The target was an HxlR family transcriptional regulator from Campylobacterales.

Target sequence: MIKFNNKEYSSSSEIFFDIFNDRLKLMIIWYLKNSTLRFKELFEYLQPITKKTLTIKLKELEQLNLIHRKAFADVPPKVEYSLTEYGNNLKPVIDEILIWSQTYAKTFGETISEDLK

Starting nanobody (VHH), numbered sequentially along the chain: QVQLQESGGGLVQPGGSLRLSCSASGSNIRPLLMGWYRQALGKQRELVANITISGRTNYIDSVKGRFTISRDNAKNMVYLQMNSLKPEDTAVYFCNALVERLEEFLRAKEYWGQGTQVTVSS

Co-folded model of the target and the binder:
């Protein structure tokens, strides 16, 4: 029995599925694994999404200590997001998702790609 | 642009050894998976071995115990040490990589080298 975020879990793996109960939070981590990004960039990458929804997901990830939010005293203000140490610990997991996905697609899918240039 | 360059092929007697090398070059690349395929005359290209960025390896059964794959992540290099070579290992060996470009989010692409000939004969 594990207590986390005011919930009780019978297995630690249940925490992962509870945090990432939809793909949006994992996709945000995915985009941030290689780069610090501004809100506008995440908004553009995650289309279709509303700014309200993106704001909520970013706040959830910040509260979970998976991302940092850094506001600069610029005119106009600039806000950047990056992974924390704990968010960075997901990078190898995401790498394995990409590898598994490519291997799976080579076996069962058909590659039709505009990227052959 | 990502390019893969092989080296180390050649002619060797049965029981001999060769070491293949492949470098991945390009701006801001991160090779997630690197490996080797081979194609014998009149045959389809087949996987020989690959290795993930974390060092996890996979080999086809016919080369297990004889071939060792390794990589140098700092140099984006992959190596195939081929020992106890047999005539049936004769083929063109192709470097293959699944490469993430850091500025192209969500896109890892597969790349191929030009191939290097390995010939095992008396």
């Amino acid at each position: 029995m594990i207590k986390f975020n005011n919930k009780e879990y019978s297995s630690s793996s249940e925490i992962f599925f509870d945090i990432f109960n939809d793909r949006l939070k994992l996709m945000i981590i995915w985009y941030l694994k290689n780069s610090t990004l501004r809100f506008k960039e995440l908004f553009e990458y995650l289309q279709p999404i509303t700014k309200k929804t993106l704001t909520i997901k970013l706040k959830e990830l910040e509260q979970l200590n998976l991302i940092h939010r850094k506001a600069f005293a610029d005119v106009p203000p600039k806000v950047e997001y990056s992974l924390t140490e704990y968010g960075n610990n997901l990078k190898p997991v995401i790498d394995e998702i990409l590898i598994w996905s490519q291997t799976y697609a080579k076996t069962f899918g058909e590659t039709i790609s505009e990227d052959l240039k | 642009q990502v390019q893969l360059q092989e080296s180390g092929g050649g002619l060797v007697q049965p029981g001999g050894s060769l070491r293949l090398s492949c470098s991945a070059s390009g701006s801001n690349i991160r090779p997630l998976l690197m490996g080797w395929y081979r194609q014998a005359l009149g045959k389809q290209r087949e996987l020989v071995a690959n290795i993930t960025i974390s060092g996890r390896t996979n080999y086809i059964d016919s080369v297990k115990g004889r071939f060792t794959i390794s990589r140098d992540n700092a140099k984006n290099m992959v190596y195939l040490q081929m020992n106890s070579l047999k005539p049936e290992d004769t083929a063109v060996y192709f470097c293959n990589a699944l490469v993430e470009r850091l500025e192209e989010f969500l896109r890892a692409k597969e790349y191929w080298g030009q191939g290097t000939q390995v010939t095992v004969s008396s």

All structures and outcomes here were predicted by a model, and none has been tested in an experiment.

The first variant, N28G+R107K, was predicted to bind about as tightly as the starting nanobody. Neither binder position, 28 in CDR1 or 107 in CDR3, had a consistent contact with the target before or after mutation, which probably explains the lack of change. The starting sequence remained the working design.

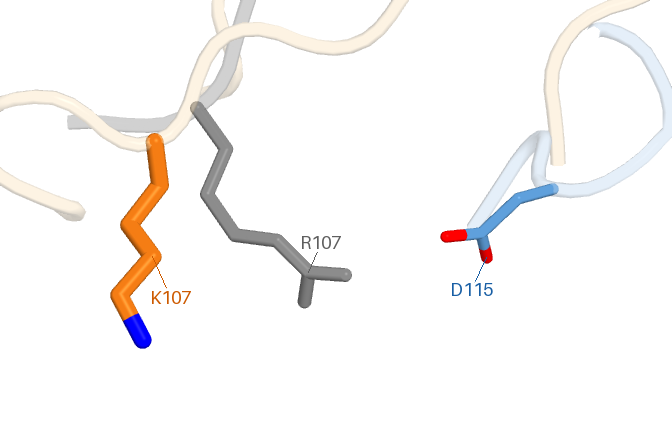
R107K near target D115, with the old side chain in gray, the new one in orange and the target in blue. Dashes in these pictures mark polar contacts in a single prediction; the discussion ignores those that don't recur across predictions.

For R30S+L98W, the predicted effect was strongly negative. In the working design, CDR1 residue R30 formed a salt bridge with target D95, although it also lay near the positive target K33. The binder's L98, in CDR3, rested against target I99 and Q102. The variant could not be placed reliably on the target, so its contacts were unknown. Losing the charge pair, adding a bulky indole ring, or both may have been responsible.

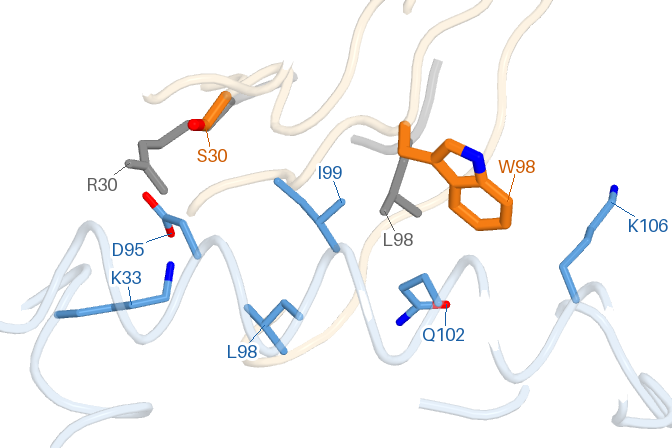
R30S and L98W with target K33, D95, L98, I99, Q102 and K106.

L33Y+L102Q came out about level with the working design by the score. In CDR1, L33 had only grazed target I99, whereas the larger Y33 packed against it. In CDR3, L102 had lain against target N34, which Q102 hardly reached. Binder F105 also picked up a contact with target I94. These changes may have been minor or may have cancelled out, and neither mutation was kept.

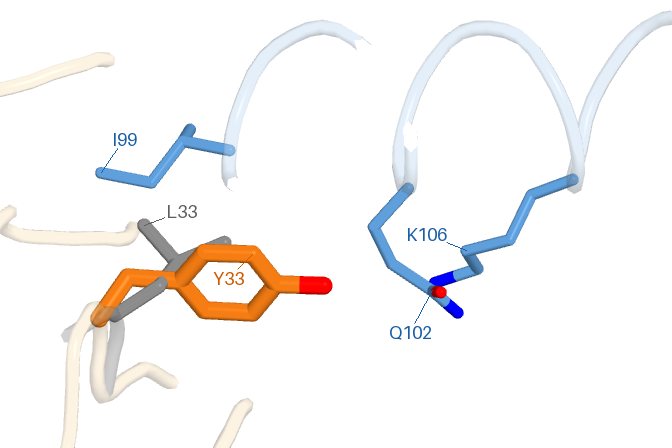
L33Y beside target I99, Q102 and K106.

The variant I53W+S54G+L98N was predicted to bind much more weakly. CDR2 residues I53 and S54 had made only glancing contacts with target D95 and E96, respectively, while binder L98 had packed against target I99 and Q102. No dependable binding arrangement emerged after mutation. A small, polar asparagine would plausibly cover I99 poorly, but its effect could not be separated from the added bulk and flexibility in CDR2.

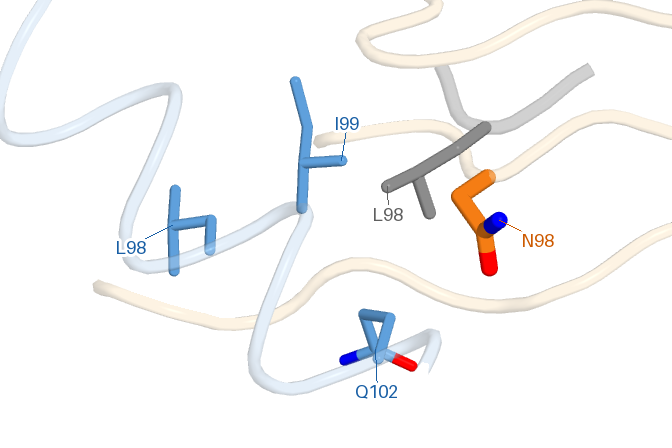
The binder's L98N with target L98, I99 and Q102.

L32V+L33P+L98M was far inferior by the score. CDR1 residue L32 had sat against target D95, L98 and I99, a largely nonpolar patch on a helix, with binder L33 and L98 also reaching I99. The variant's position on the target was too uncertain to assign contacts. Valine is shorter than leucine and proline restricts the backbone, so CDR1 may have lost its fit, though the methionine could also have contributed.

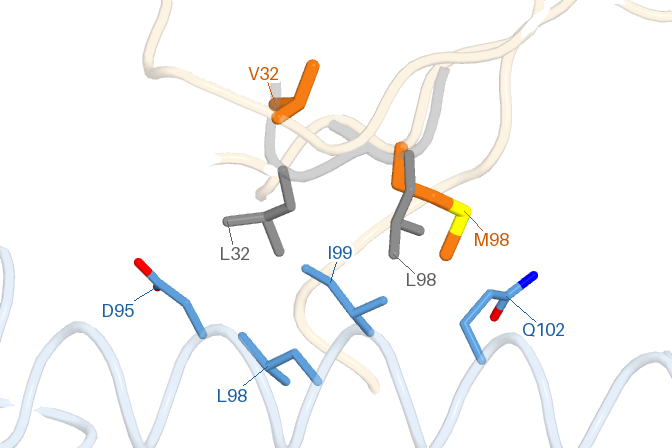
L32V and L98M, laid onto the working design's pose, with target D95, L98, I99 and Q102.

E103D+A108V, both in CDR3, was predicted to be helpful. Position 103 had no lasting contact with the target as either glutamate or aspartate. A108 had none either, but V108 reached target L98 and packed against it. Added hydrophobic contact with a leucine already touched by binder L32 was the likelier explanation, although the mutations were not tested separately. This variant became the working design.

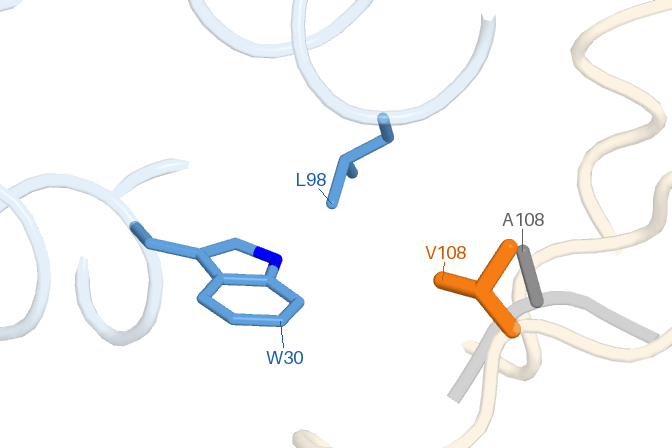
A108V next to target W30 and L98.

The predicted effect of L32P+S54A+E100D was negative and large. Binder P32 kept the contacts with target D95 and I99 but lost target L98, and A54 gave up a faint contact with target E96. In CDR3, D100 retained the salt bridge to target K33 while exchanging a hydrogen bond to N34 for packing against W30. Binder F105 moved from target Y45 toward M27 and W30, and binder L106 and E110 stopped packing against target Y31 and K106, respectively. The mutations thus seemed to disturb the fit well beyond their own positions.

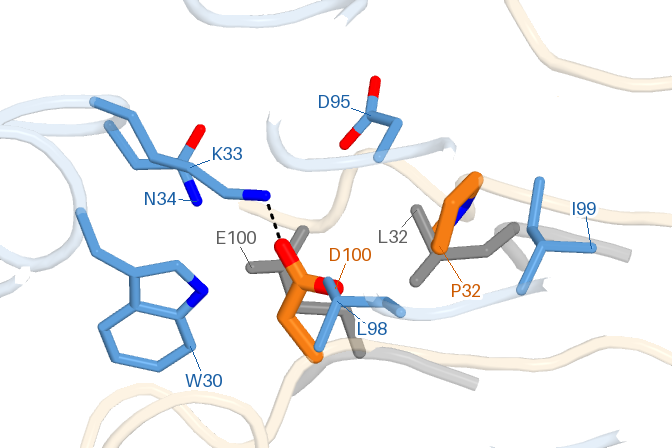
L32P and E100D among target W30, K33, N34, D95, L98 and I99.

With L32I+R56K+K109R, the nanobody was predicted to bind more weakly. Each mutation was chemically conservative, yet each position lost an interaction. I32 still met target L98 and I99 but no longer D95. In CDR2, the salt bridge from R56 to target E96 dwindled to a marginal contact with lysine, and in CDR3, R109 did not maintain the bridge from K109 to target E114. Side chain shape and reach appeared to matter here alongside charge and hydrophobicity.

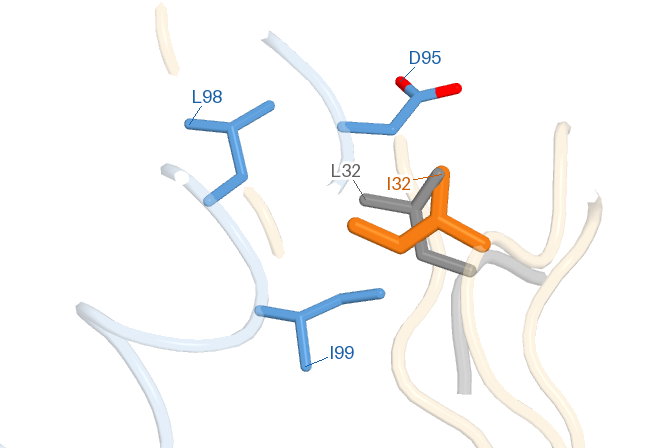
L32I with target D95, L98 and I99.

L32G+R56L was predicted to be very harmful. Glycine removed the side chain that had covered target D95, L98 and I99, and leucine could not replace arginine as a charge partner for target E96. The model found no convincing placement for this variant, possibly because two neighboring holds on the same target helix had gone at once.

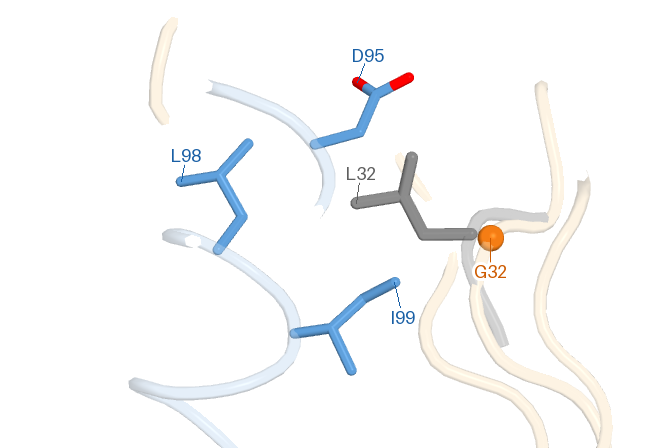
L32G, superimposed on the working design's pose, with target D95, L98 and I99.

The CDR3 variant L98F+L106G+R107E was predicted to bind more tightly. The nanobody shifted on the target, and where binder L98 had met I99 and Q102, F98 lay against Q102, T103 and K106. A broad aromatic ring may suit the nonpolar portions of these polar side chains. Binder L106 had packed against target W30 and Y31, whereas G106 only brushed target L98, and E107 lost the slight contact that R107 had made with target E114.

Elsewhere, binder E100 and F105 both gained packing against target W30, and F105 also reached M27. Binder L102 ceased to pack against target N34, and F105 left Y45. Glycine may have given the loop room to settle around W30, but no single mutation could be credited. All three were carried into the working design.

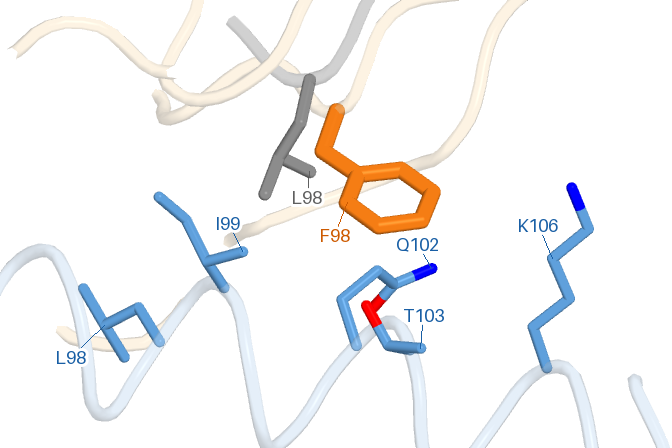
The binder's L98F with target L98, I99, Q102, T103 and K106.

By the score, T57I+K109D was inferior to the new working design. CDR2 position 57 had no regular target contact with either side chain. Reversing the charge at 109 broke the salt bridge to target E114 and left D109 just touching target Q102, while binder I53 lost its packing against target D95. Either loss could have contributed.

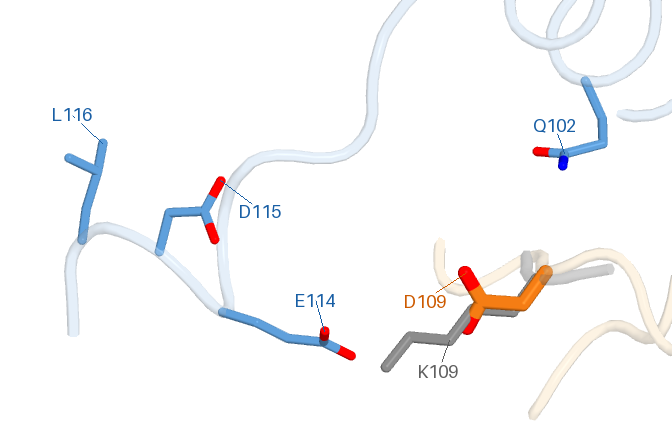
K109D with target Q102, E114, D115 and L116.

R30S+V99I+K109D had a strongly negative predicted effect. Two salt bridges disappeared, from binder R30 to target D95 and from binder K109 to target E114. S30 found no replacement partner, and D109 only skimmed target Q102. CDR3 position 99 made no steady contact before or after. New packing between binder L33 and target I99 evidently did not compensate, and the lost charge pairs were the most plausible cause.

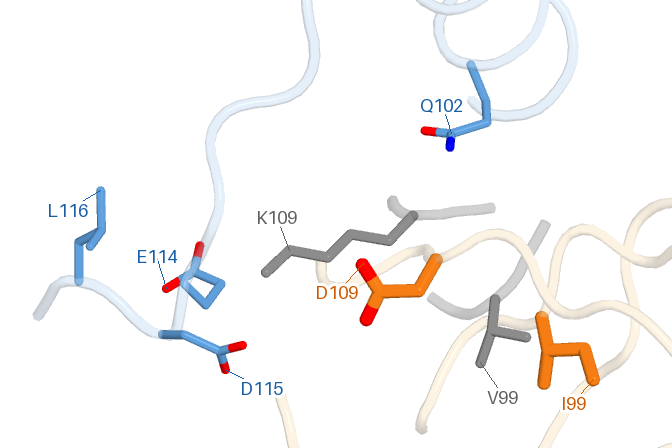
V99I and K109D with target Q102, E114, D115 and L116.

E104Q+K109D was predicted to be harmless, though no improvement, and was not adopted. CDR3 residue 104 lightly touched target W30 and Y31 as either glutamate or glutamine. D109 again traded the salt bridge with target E114 for a slight contact with Q102. That bridge therefore seemed dispensable in this setting, unless removing the charge at 104 offset its loss in a way the contacts did not show.

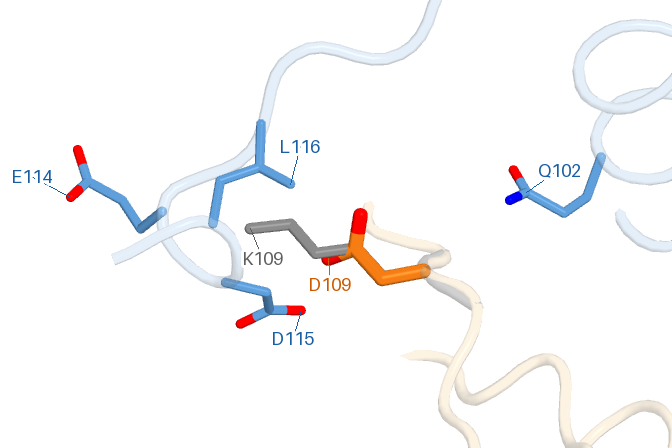
K109D shown alongside target Q102, E114, D115 and L116.

The pair S54G+K109D was predicted to weaken binding. Besides the same exchange of contacts at 109, the binder lost the light touch of S54 on target E96, while its L33 gained packing against target I99. Since K109D had been tolerated alongside E104Q, a more flexible CDR2 may have added to the cost, but the contacts did not settle this.

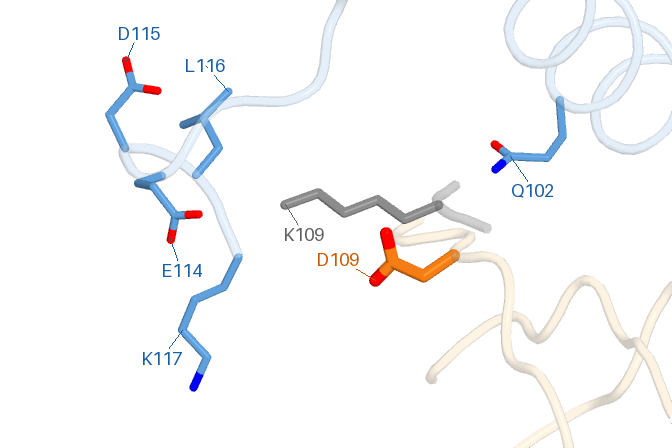
K109D with target Q102 and the loop from E114 to K117.

For L32Y+F98Y, much weaker binding was predicted. Binder L32 had fitted against target D95, L98 and I99, and F98 against Q102, T103 and K106. With tyrosine at both positions, the modelled complex was too uncertain to interpret. The ring may have been too large at 32, or the extra hydroxyl hard to accommodate at 98.

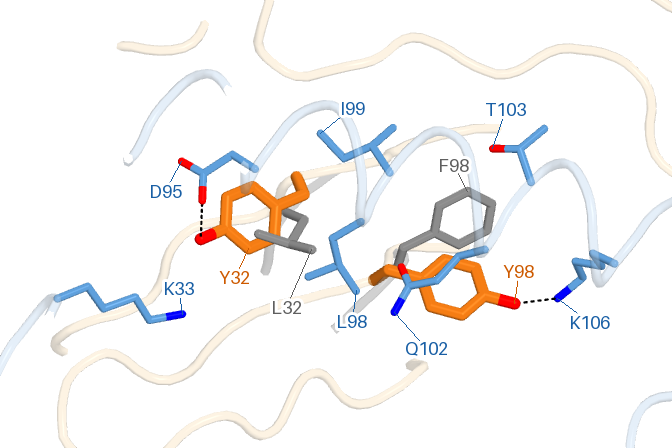
L32Y and F98Y with target K33, D95, L98, I99, Q102, T103 and K106.

N28L+R30S was predicted to be harmful, and the working design stayed as it was. Binder position 28 had no stable contact before or after, while S30 lost the salt bridge to target D95. Serine also removed a positive charge from beside target K33, so the result suggested that the attraction to D95 outweighed that repulsion, though an effect of L28 could not be excluded.

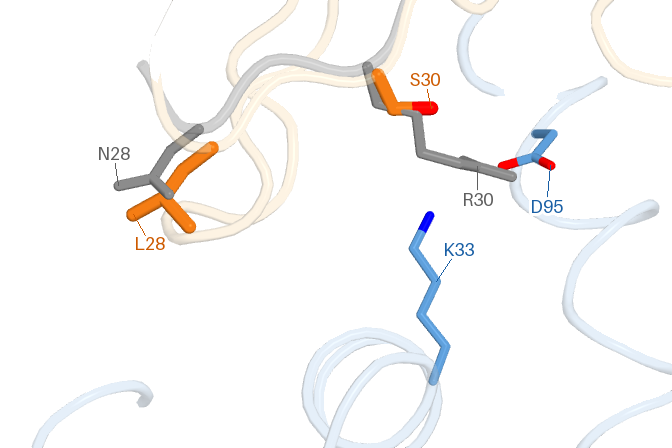
N28L and R30S with target K33 and D95.

The best design overall carried L98F+E103D+L106G+R107E+A108V. It was far superior to the starting nanobody by the score, and its interface was predicted with moderate confidence.

Final sequence: QVQLQESGGGLVQPGGSLRLSCSASGSNIRPLLMGWYRQALGKQRELVANITISGRTNYIDSVKGRFTISRDNAKNMVYLQMNSLKPEDTAVYFCNAFVERLDEFGEVKEYWGQGTQVTVSS

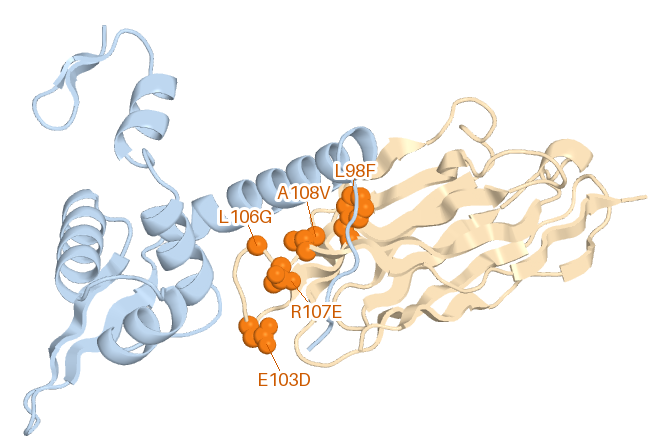
The final complex, with the target in pale blue, the binder in pale orange and the side chains that differ from the start as orange spheres.

For this target, the predictions favored a binder that covered the helical face from D95 to K106 with closely fitting nonpolar side chains. That meant leucine at binder position 32 against target D95, L98 and I99, phenylalanine at 98 against Q102, T103 and K106, and valine at 108 against target L98 and Q102, with binder T52 and I53 adding contacts. The binder's aromatic F105 covered a second patch at target M27, W30 and Y31, and a large side chain at binder position 106 was not needed in that arrangement.

Around this packing, the predictions favored complementary charges: arginines at binder positions 30 and 56 for target D95 and E96, and glutamates at 100 and 110 for target K33 and K106, with framework Y37 also hydrogen bonding to K106. The case for binder K109 opposite target E114 was less firm, though no variant that replaced it came out ahead.

The predictions argued against replacing binder L32 with smaller, differently branched, cyclic or aromatic residues, against giving up either arginine, and against tryptophan, asparagine, methionine or tyrosine at binder position 98. Each of those mutations came with others, so the repeated declines in variants that changed L32 or R30 were the strongest guide to what to preserve.